# Fitting a minibinder to a helical face of a DUF1492 protein

The site on this cyanobacterial DUF1492 domain-containing protein posed a problem of mixed chemistry. A leucine-rich helical face was edged with charged and polar groups, so a binder had to cover the hydrophobic stripe without stranding its neighbors away from water.

Target sequence: MSLTECQLELKKLLLMELTMTNTTITNQNPELTKIHINQLLDQLIVDYQNTKSDRKAISAEFSISEAEFTVLEEIELLTTDIRGYANQIKVIGYLENVQEKIRILQKMRVFDIPIIAQLYFHTPGKYENFKSYLRMLDYLRLLILEYLNLSQAIS

Starting binder: SSPHSPAVRAERRRLYAEFDALLAEFRRTRGTAPRRALTDKLMTMNEIADEILATAGDDEEVQRRVARYYKLGISLVRAL

The predicted pose of the binder on its target:
């Protein structure tokens, strides 16, 4: 890896660790993990609304002309999938095709998306509500993975 | 200012020493310290590496050393 790639990878890993240590500790019980998923989902719905000002500023000030999707389009895709899975667990209590969903979620790291990483790490002091949403969305992904793995281990 | 000035080099030496001291403390305590305390140490080490890099300019030797610090940090976070 190049110097810049190493720097970015370390920042991604540390951000994930800080997010995990600053939120509710995960349990060995899938029912408690499900409660945490439900709580975080409800909070994220509110938090996304609170990012409206940041999203307008990003749309006006931040673009990469050669990117296939804007940062806002990328987060809409991730939000649809991650919050969608969480909502299905909340309402129905399970996901179909659990092994496929695990593989999808393992690859769906929010900060592996280049335009999201560029916004997050190259705009210090800006868009803090939006950046908080990105961290919590990625944490919700990890909670869903934990729930699916625990649920399979018990059944 | 020049990345080779005596003042800048002295600051880098201080930062290297601080990084190495935190690394030694991390290794000594990793079996007993809480995960949050270990993560905080790695965060401080990352900030020091960034500060060193900010002084490097085109100095390839400094850049290579900072790259080793980042690679070490990656390995340590993954081992938490």
């Amino acid at each position: 890896m190049s110097l810049t790639e190493c720097q970015l990878e370390l920042k991604k890993l540390l951000l994930m660790e800080l997010t995990m240590t600053n939120t509710t500790i995960t349990n060995q019980n899938p029912e408690l993990t499900k409660i945490h998923i439900n709580q975080l989902l409800d909070q994220l719905i509110v938090d996304y609304q609170n990012t409206k000002s940041d999203r307008k500023a990003i749309s006006a000030e931040f673009s990469i002309s050669e990117a296939e999707f804007t940062v806002l389009e990328e987060i809409e895709l991730l939000t649809t999938d991650i919050r969608g899975y969480a909502n299905q667990i909340k309402v129905i209590g399970y996901l179909e095709n659990v092994q496929e969903k695990i593989r999808i979620l393992q690859k769906m790291r929010v900060f592996d998306i280049p335009i999201i990483a560029q916004l997050y790490f190259h705009t210090p002091g800006k868009y803090e509500n939006f950046k908080s949403y990105l961290r919590m969305l990625d944490y919700l992904r990890l909670l869903i993975l934990e729930y699916l793995n625990l649920s399979q281990a018990i059944s | 200012s020049s990345p080779h000035s005596p003042a800048v080099r002295a600051e880098r030496r201080r930062l290297y020493a601080e990084f190495d001291a935190l690394l030694a403390e991390f290794r000594r305590t990793r079996g007993t310290a809480p995960r949050r305390a270990l993560t905080d140490k790695l965060m401080t080490m990352n900030e020091i590496a960034d500060e060193i890099l900010a002084t490097a300019g085109d100095d390839e030797e400094v850049q290579r050393r900072v790259a080793r610090y980042y690679k070490l940090g990656i390995s340590l976070v993954r081992a938490l």

The 80-residue binder met this face with its second and third helices. Each candidate was made from the incumbent, the best design so far, and compared with it. All structures and changes in binding here came from computation, not experiment.

## 1. A54E

Binder A54, on helix 2, had no steady target contact. With glutamate there, the modelled interaction got stronger, and the candidate became the incumbent. E54 made no steady contact either, so the contacts left the gain unexplained.

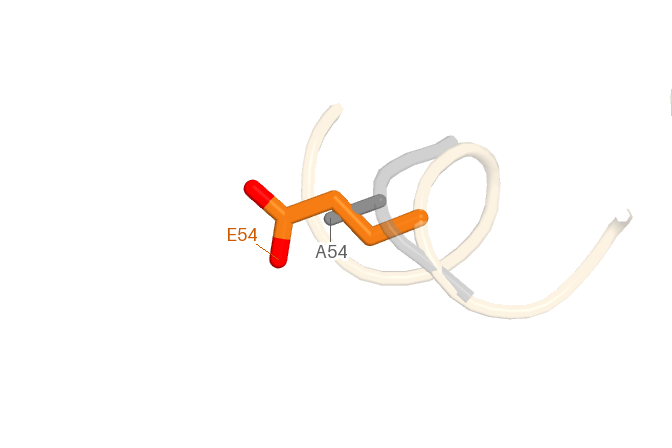
A54E, with no target residue near enough to draw; close-ups show old side chains in gray, new ones in orange and target residues in blue. Throughout, dashed lines are the polar contacts of just the one model drawn; the text follows the consensus of the predictions, so the two can differ.

## 2. G73L

Binder G73, on helix 3, only grazed target L10. Leucine weakened the modelled interaction and was dropped. Both L73 and binder Y70 now packed against target L10, but the added bulk may have kept the helices from seating comfortably.

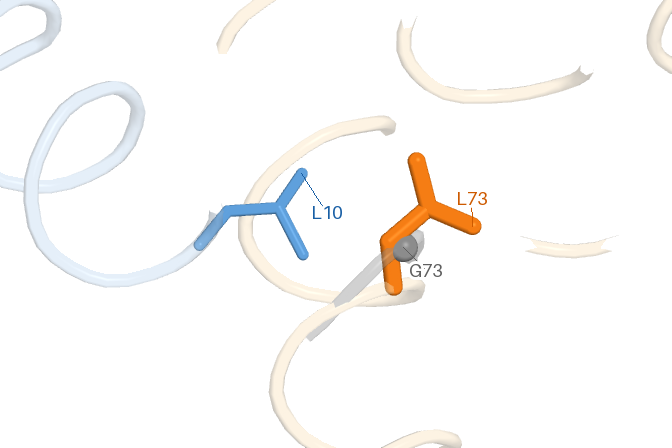
G73L beside target L10.

## 3. T39N + L53F

On binder helix 2, T39 rested against target E17 and L18, and L53 against target L3. The modelled interaction became much weaker, with no reliable binding arrangement. Either asparagine's polarity or phenylalanine's bulk could have been responsible.

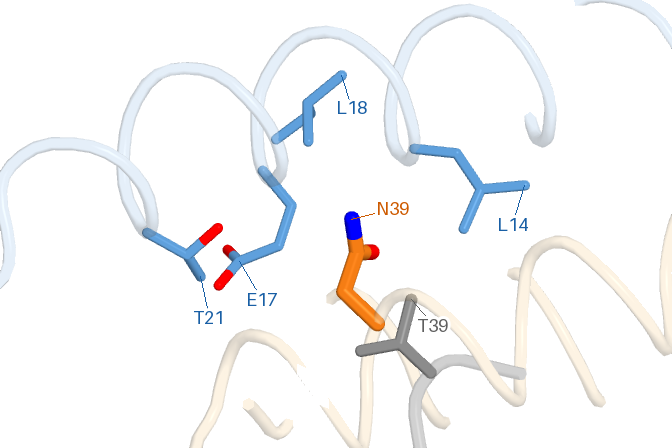
T39N with target L14, E17, L18 and T21.

## 4. R35M

Binder R35, on helix 2, formed a salt bridge with target E17. Methionine gave a weaker modelled interaction and an uncertain placement. Long but neutral, it could not replace the charge pairing, which probably mattered.

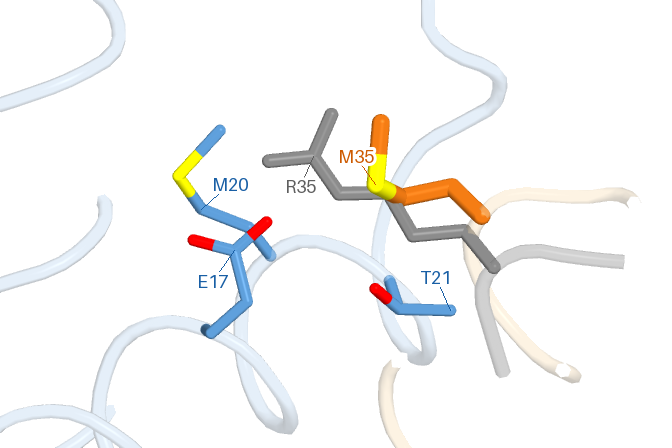
R35M with target E17, M20 and T21.

## 5. D40E + I74R

Binder D40, on helix 2, brushed target L18, while I74, on helix 3, nestled among target C6, E9, L10 and L13. The pair weakened the modelled interaction sharply and left the complex ill-defined. Putting arginine's charge among leucines looked the likelier cause, though neither edit was tested alone.

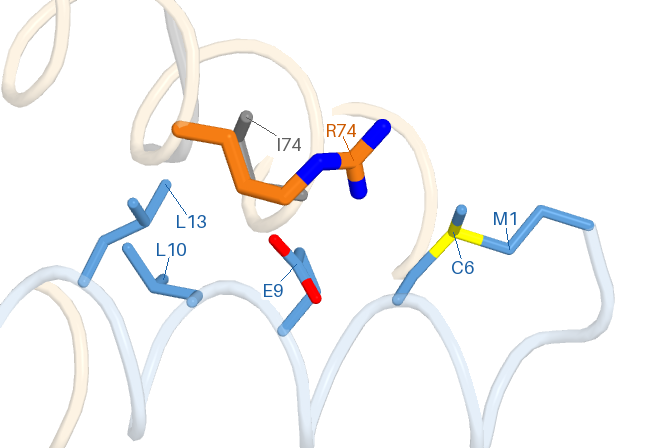
I74R with target C6, E9, L10 and L13.

## 6. D50Y + K71L

Binder D50, on helix 2, hydrogen-bonded to target Q7 and formed a salt bridge with target K11. Binder K71, on helix 3, lay against target C6. A much weaker modelled interaction followed, without a dependable pose. Losing the salt bridge was a plausible cause, but this candidate alone could not separate the edits.

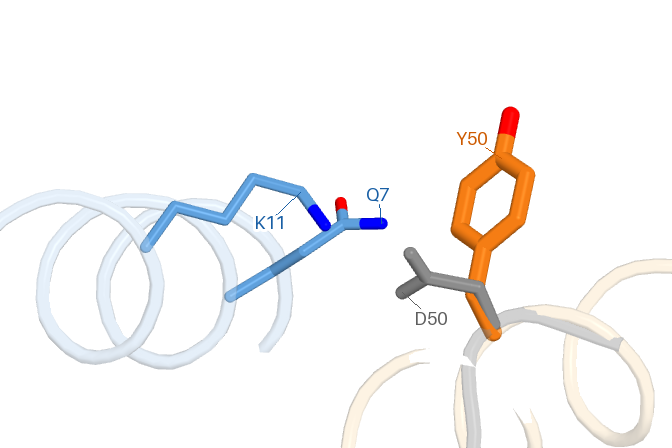
D50Y with target Q7 and K11, the variant laid onto the earlier pose.

## 7. D50Y

This candidate replaced only D50, the partner of target Q7 and K11, and kept binder K71. The modelled interaction weakened, and the placement was again uncertain. Tyrosine was therefore costly by itself, presumably because it lacked aspartate's charge. The larger drop in candidate 6 suggested that K71L had added to the damage.

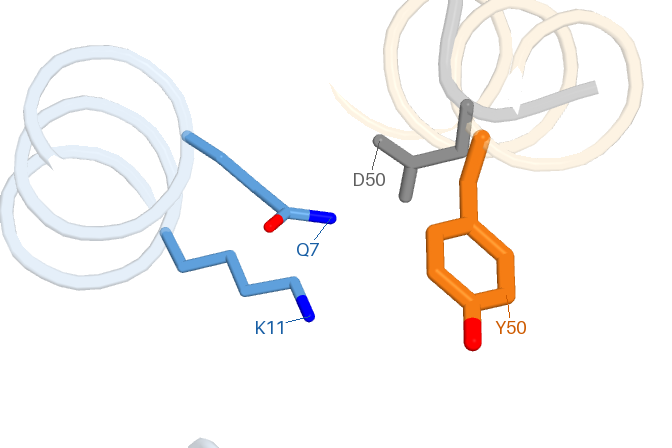
D50Y with target Q7 and K11.

## 8. G73Y

Tyrosine took the place of binder G73, which lightly touched target L10. The modelled interaction got far weaker, and no convincing complex emerged. Since leucine had hurt and this larger ring hurt more, the position probably had little spare room.

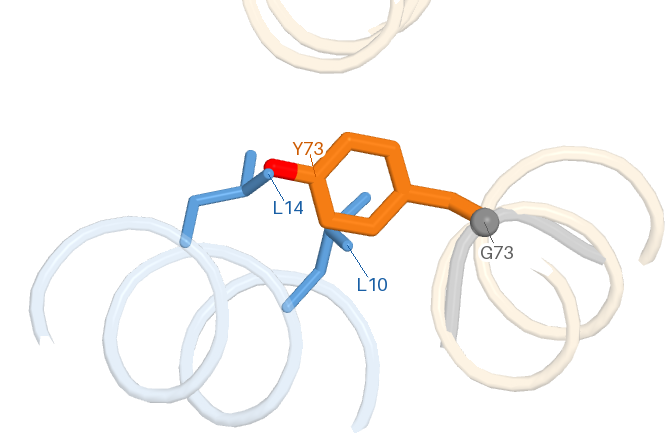
G73Y with target L10 and L14, the variant laid onto the earlier pose.

## 9. L53Q

Binder L53 leaned on target L3. With glutamine, the modelled interaction was essentially unchanged, and the incumbent stayed. Q53 kept that packing and hydrogen-bonded to target Q7, while binder N46 gained a hydrogen bond to target K11. These bonds may simply have replaced bonds to water, for little net benefit.

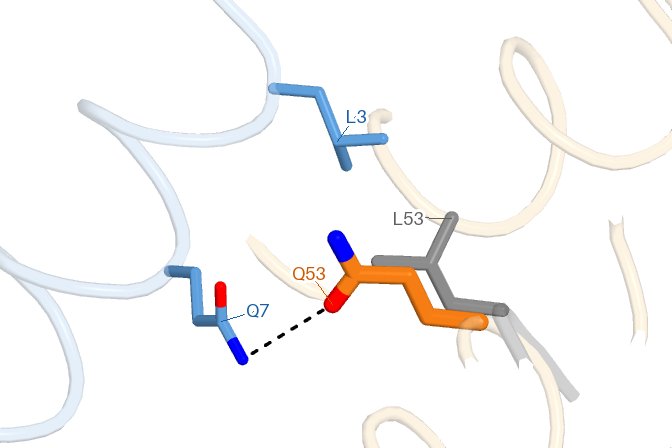
L53Q with target L3 and Q7.

## 10. V66G

Binder V66, on helix 3, also packed against target L3. Removing its side chain made the modelled interaction weaker. G66 hardly reached that leucine, and a new hydrogen bond from binder N46 to target K11 did not compensate. Lost hydrophobic cover and glycine's poor helix propensity could both have contributed.

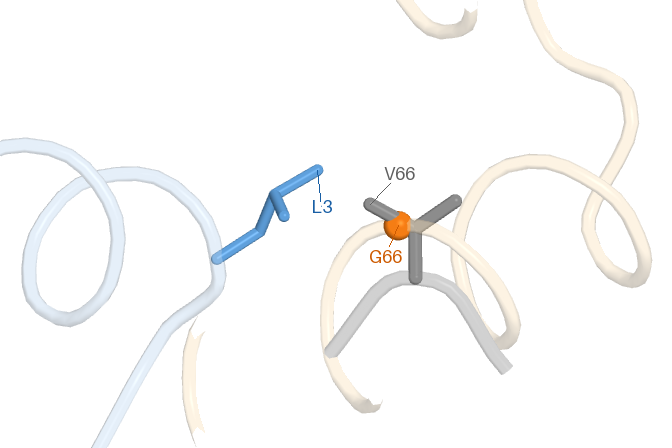
V66G beside target L3.

## 11. Y70S + I74M

Binder Y70 spanned target L3, C6 and Q7, hydrogen-bonding to the last, while I74 covered target C6, E9, L10 and L13. Together the edits greatly weakened the modelled interaction, leaving no trustworthy pose. Serine removed a broad ring and methionine replaced a compact branched side chain with a flexible one, so either might have loosened helix 3.

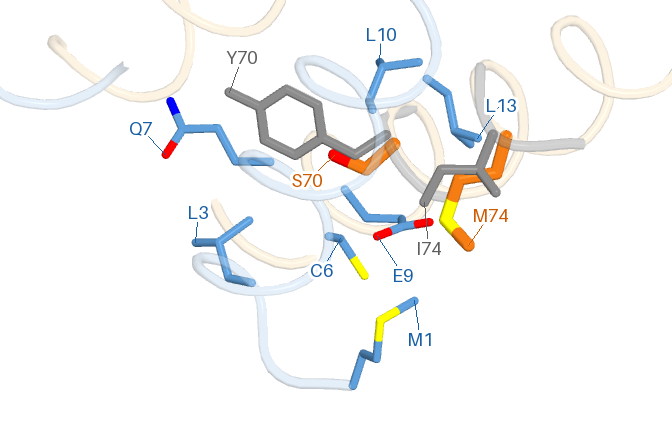
Y70S + I74M with target L3, C6, Q7, E9, L10 and L13, the variant laid onto the earlier pose.

## 12. L42M + D50K

Binder L42, on helix 2, skimmed target L14, and D50 paired with target Q7 and K11. The modelled interaction came out much weaker, with the binder's position unresolved. Lysine would have faced target K11 with a like charge, a likely penalty, although L42M's share was unknown.

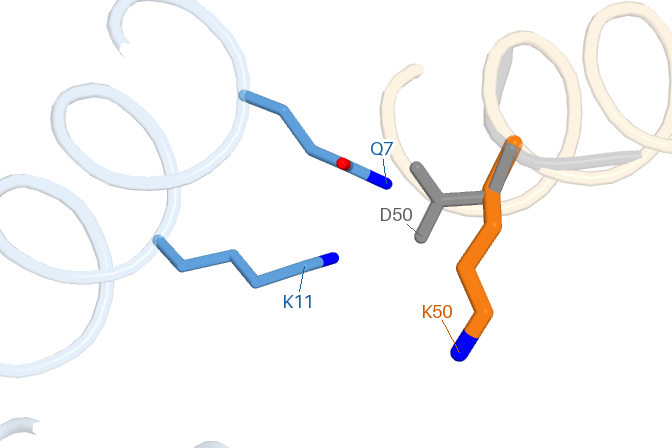
D50K with target Q7 and K11, the variant laid onto the earlier pose.

## 13. N46R + Q63F

Binder N46, on helix 2, sat against target L10 and L14, and Q63, on helix 3, against target L3. This candidate had a far weaker modelled interaction and no settled arrangement. Arginine might have crowded the leucines or repelled nearby target K11, but phenylalanine could also have fitted poorly.

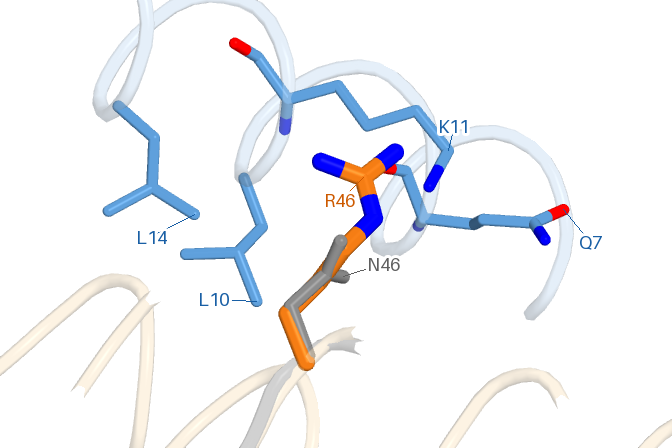
N46R with target Q7, L10, K11 and L14, the variant laid onto the earlier pose.

## 14. R35N + K71F

Binder R35 supplied the salt bridge to target E17, and K71 contacted target C6. Replacing both weakened the modelled interaction heavily, and no pose was credible. Asparagine, like methionine earlier, lacked the charge to pair with that glutamate, though the effect of K71F could not be separated out.

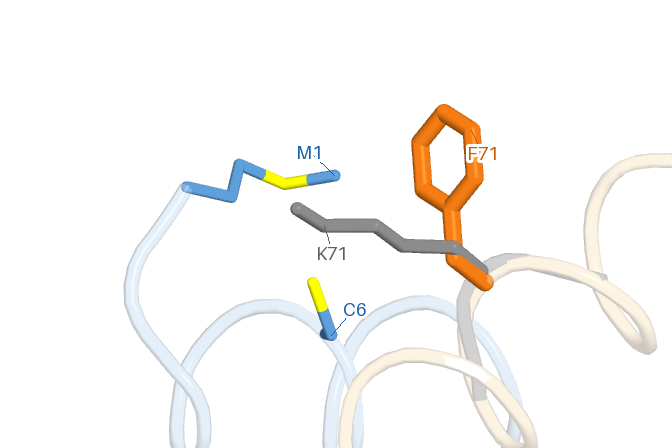
K71F with target M1 and C6, the variant laid onto the earlier pose.

## 15. E51M

Binder E51, on helix 2, had no lasting contact with the target. Methionine made the modelled interaction much stronger, and this candidate became the incumbent.

M51 packed onto target P124 and G125, in a loop beyond the original site. Binder R36 traded its hydrogen bond to target N22 for one to the backbone of target R135, plus packing and a salt bridge with target D138. Binder L53 lost touch with target L3, and binder Y70 lost its hydrogen bond to target Q7. A flexible nonpolar side chain probably suited the proline ring better than glutamate did, especially near acidic target E128, letting helix 2 engage a second surface.

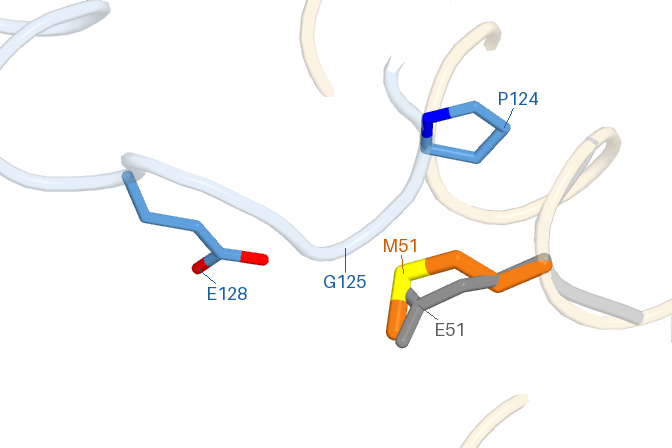
E51M with target P124, G125 and E128, the old binder laid onto the new pose.

## 16. D40Y + T44Q

In the new incumbent, binder D40 packed against target R135, which T44, also on helix 2, only just reached. The modelled interaction strengthened, and both edits were carried forward.

Y40 packed among target L18, R135, D138 and Y139, hydrogen-bonding to D138 and to the backbones of R135 and Y139. Binder Q44 settled against target R135 as binder M43 left it, and binder T39 gained packing on target L18. Binder R36 moved its backbone hydrogen bond from target R135 to target E17, lost its packing on D138 and came near the like-charged target R141. Tyrosine's ring and hydroxyl seemed well matched to this mixed pocket, but the credit belonged to the pair.

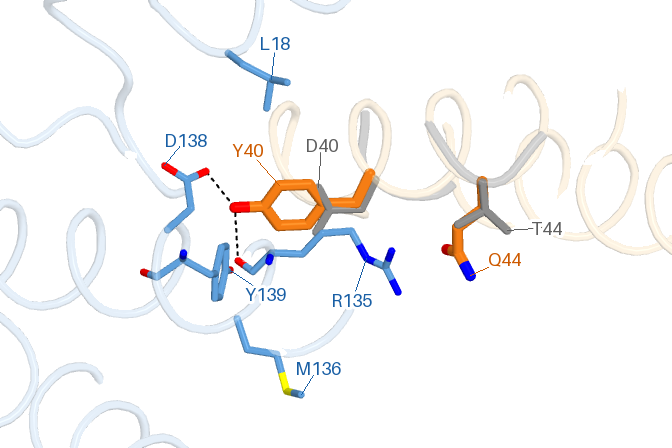
D40Y + T44Q with target L18, R135, D138 and Y139.

## 17. Y40W + V77F

Binder Y40 filled that pocket by target L18, R135, D138 and Y139, while V77, on helix 3, touched target L13 and L14. With both enlarged, the modelled interaction got much weaker.

W40 kept target L18 and R135 and reached target F111 and Y120, but had none of tyrosine's hydrogen bonds. Binder F77 added target E17, while binder R36 lost its hold on target E17, L18 and Y139. The missing polar contacts may have outweighed the new packing, though either edit could have disturbed the fit.

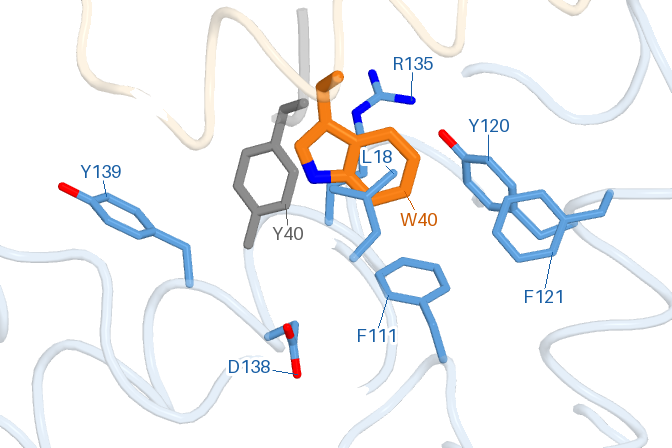
Y40W with target L18, F111, Y120, R135, D138 and Y139.

## 18. Y70N

Binder Y70 lay across target L3, C6 and Q7. Asparagine weakened the modelled interaction severely. N70 merely brushed target N87 and Q88, far from its old partners, while binder Y40 lost its backbone hydrogen bonds and Q44 its packing on target R135. The ring apparently helped position the whole binder, consistent with the result for Y70S + I74M.

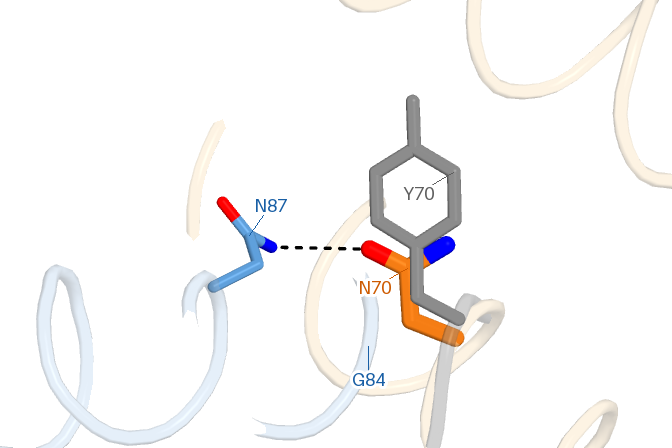
Y70N with target G84 and N87, the old binder laid onto the new pose.

## 19. D50Y

This edit returned in the current incumbent, where binder D50 touched target P124 as well as bonding to target Q7 and K11. The modelled interaction became far weaker. Y50 retained only the proline contact. Binder R36 shifted its backbone hydrogen bond from target E17 to L18, and binder T39 lost its packing on that leucine. Even with the broader interface, a ring seemed unable to replace the carboxylate.

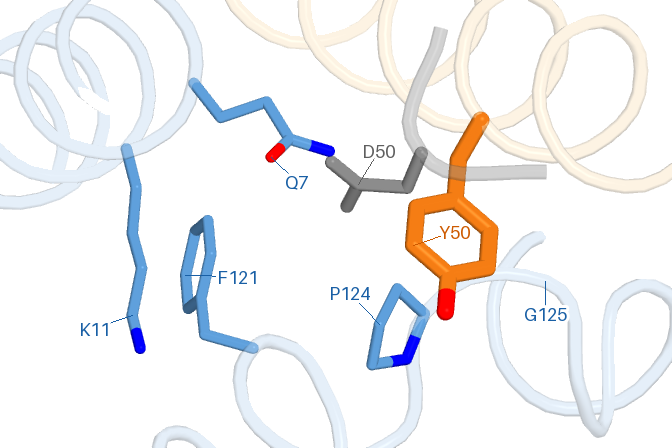
D50Y with target Q7, K11, F121, P124 and G125.

## The final design and what the target wanted

Candidate 16 was the best overall, carrying D40Y + T44Q + E51M + A54E. Its modelled interaction was much stronger than the starting design's, and its interface was predicted with confidence.

Final binder: SSPHSPAVRAERRRLYAEFDALLAEFRRTRGTAPRRALTYKLMQMNEIADMILETAGDDEEVQRRVARYYKLGISLVRAL

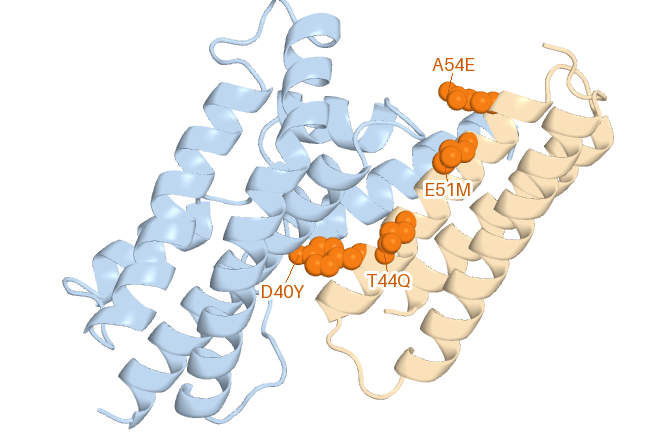
The final complex, with the target in pale blue, the binder in pale orange and side chains that differ from the start as orange spheres.

The predictions favored hydrophobic cover held in register by complementary charges. On the binder, that meant acidic D50 facing target Q7 and K11, basic R35 facing target E17, and aromatic Y70 with nonpolar V66 over target L3. Binder M43, I74 and V77 covered the leucine stripe, though none was tested alone.

They also favored extending helix 2's contacts, with nonpolar M51 on the target's P124 loop and the Y40 and Q44 pair around target R135. Binder E54 helped for no visible reason, and position 53 tolerated glutamine before the interface widened. The changes to avoid were adding bulk at binder position 73, shrinking 66 or 70, and removing the charge at 35 or 50.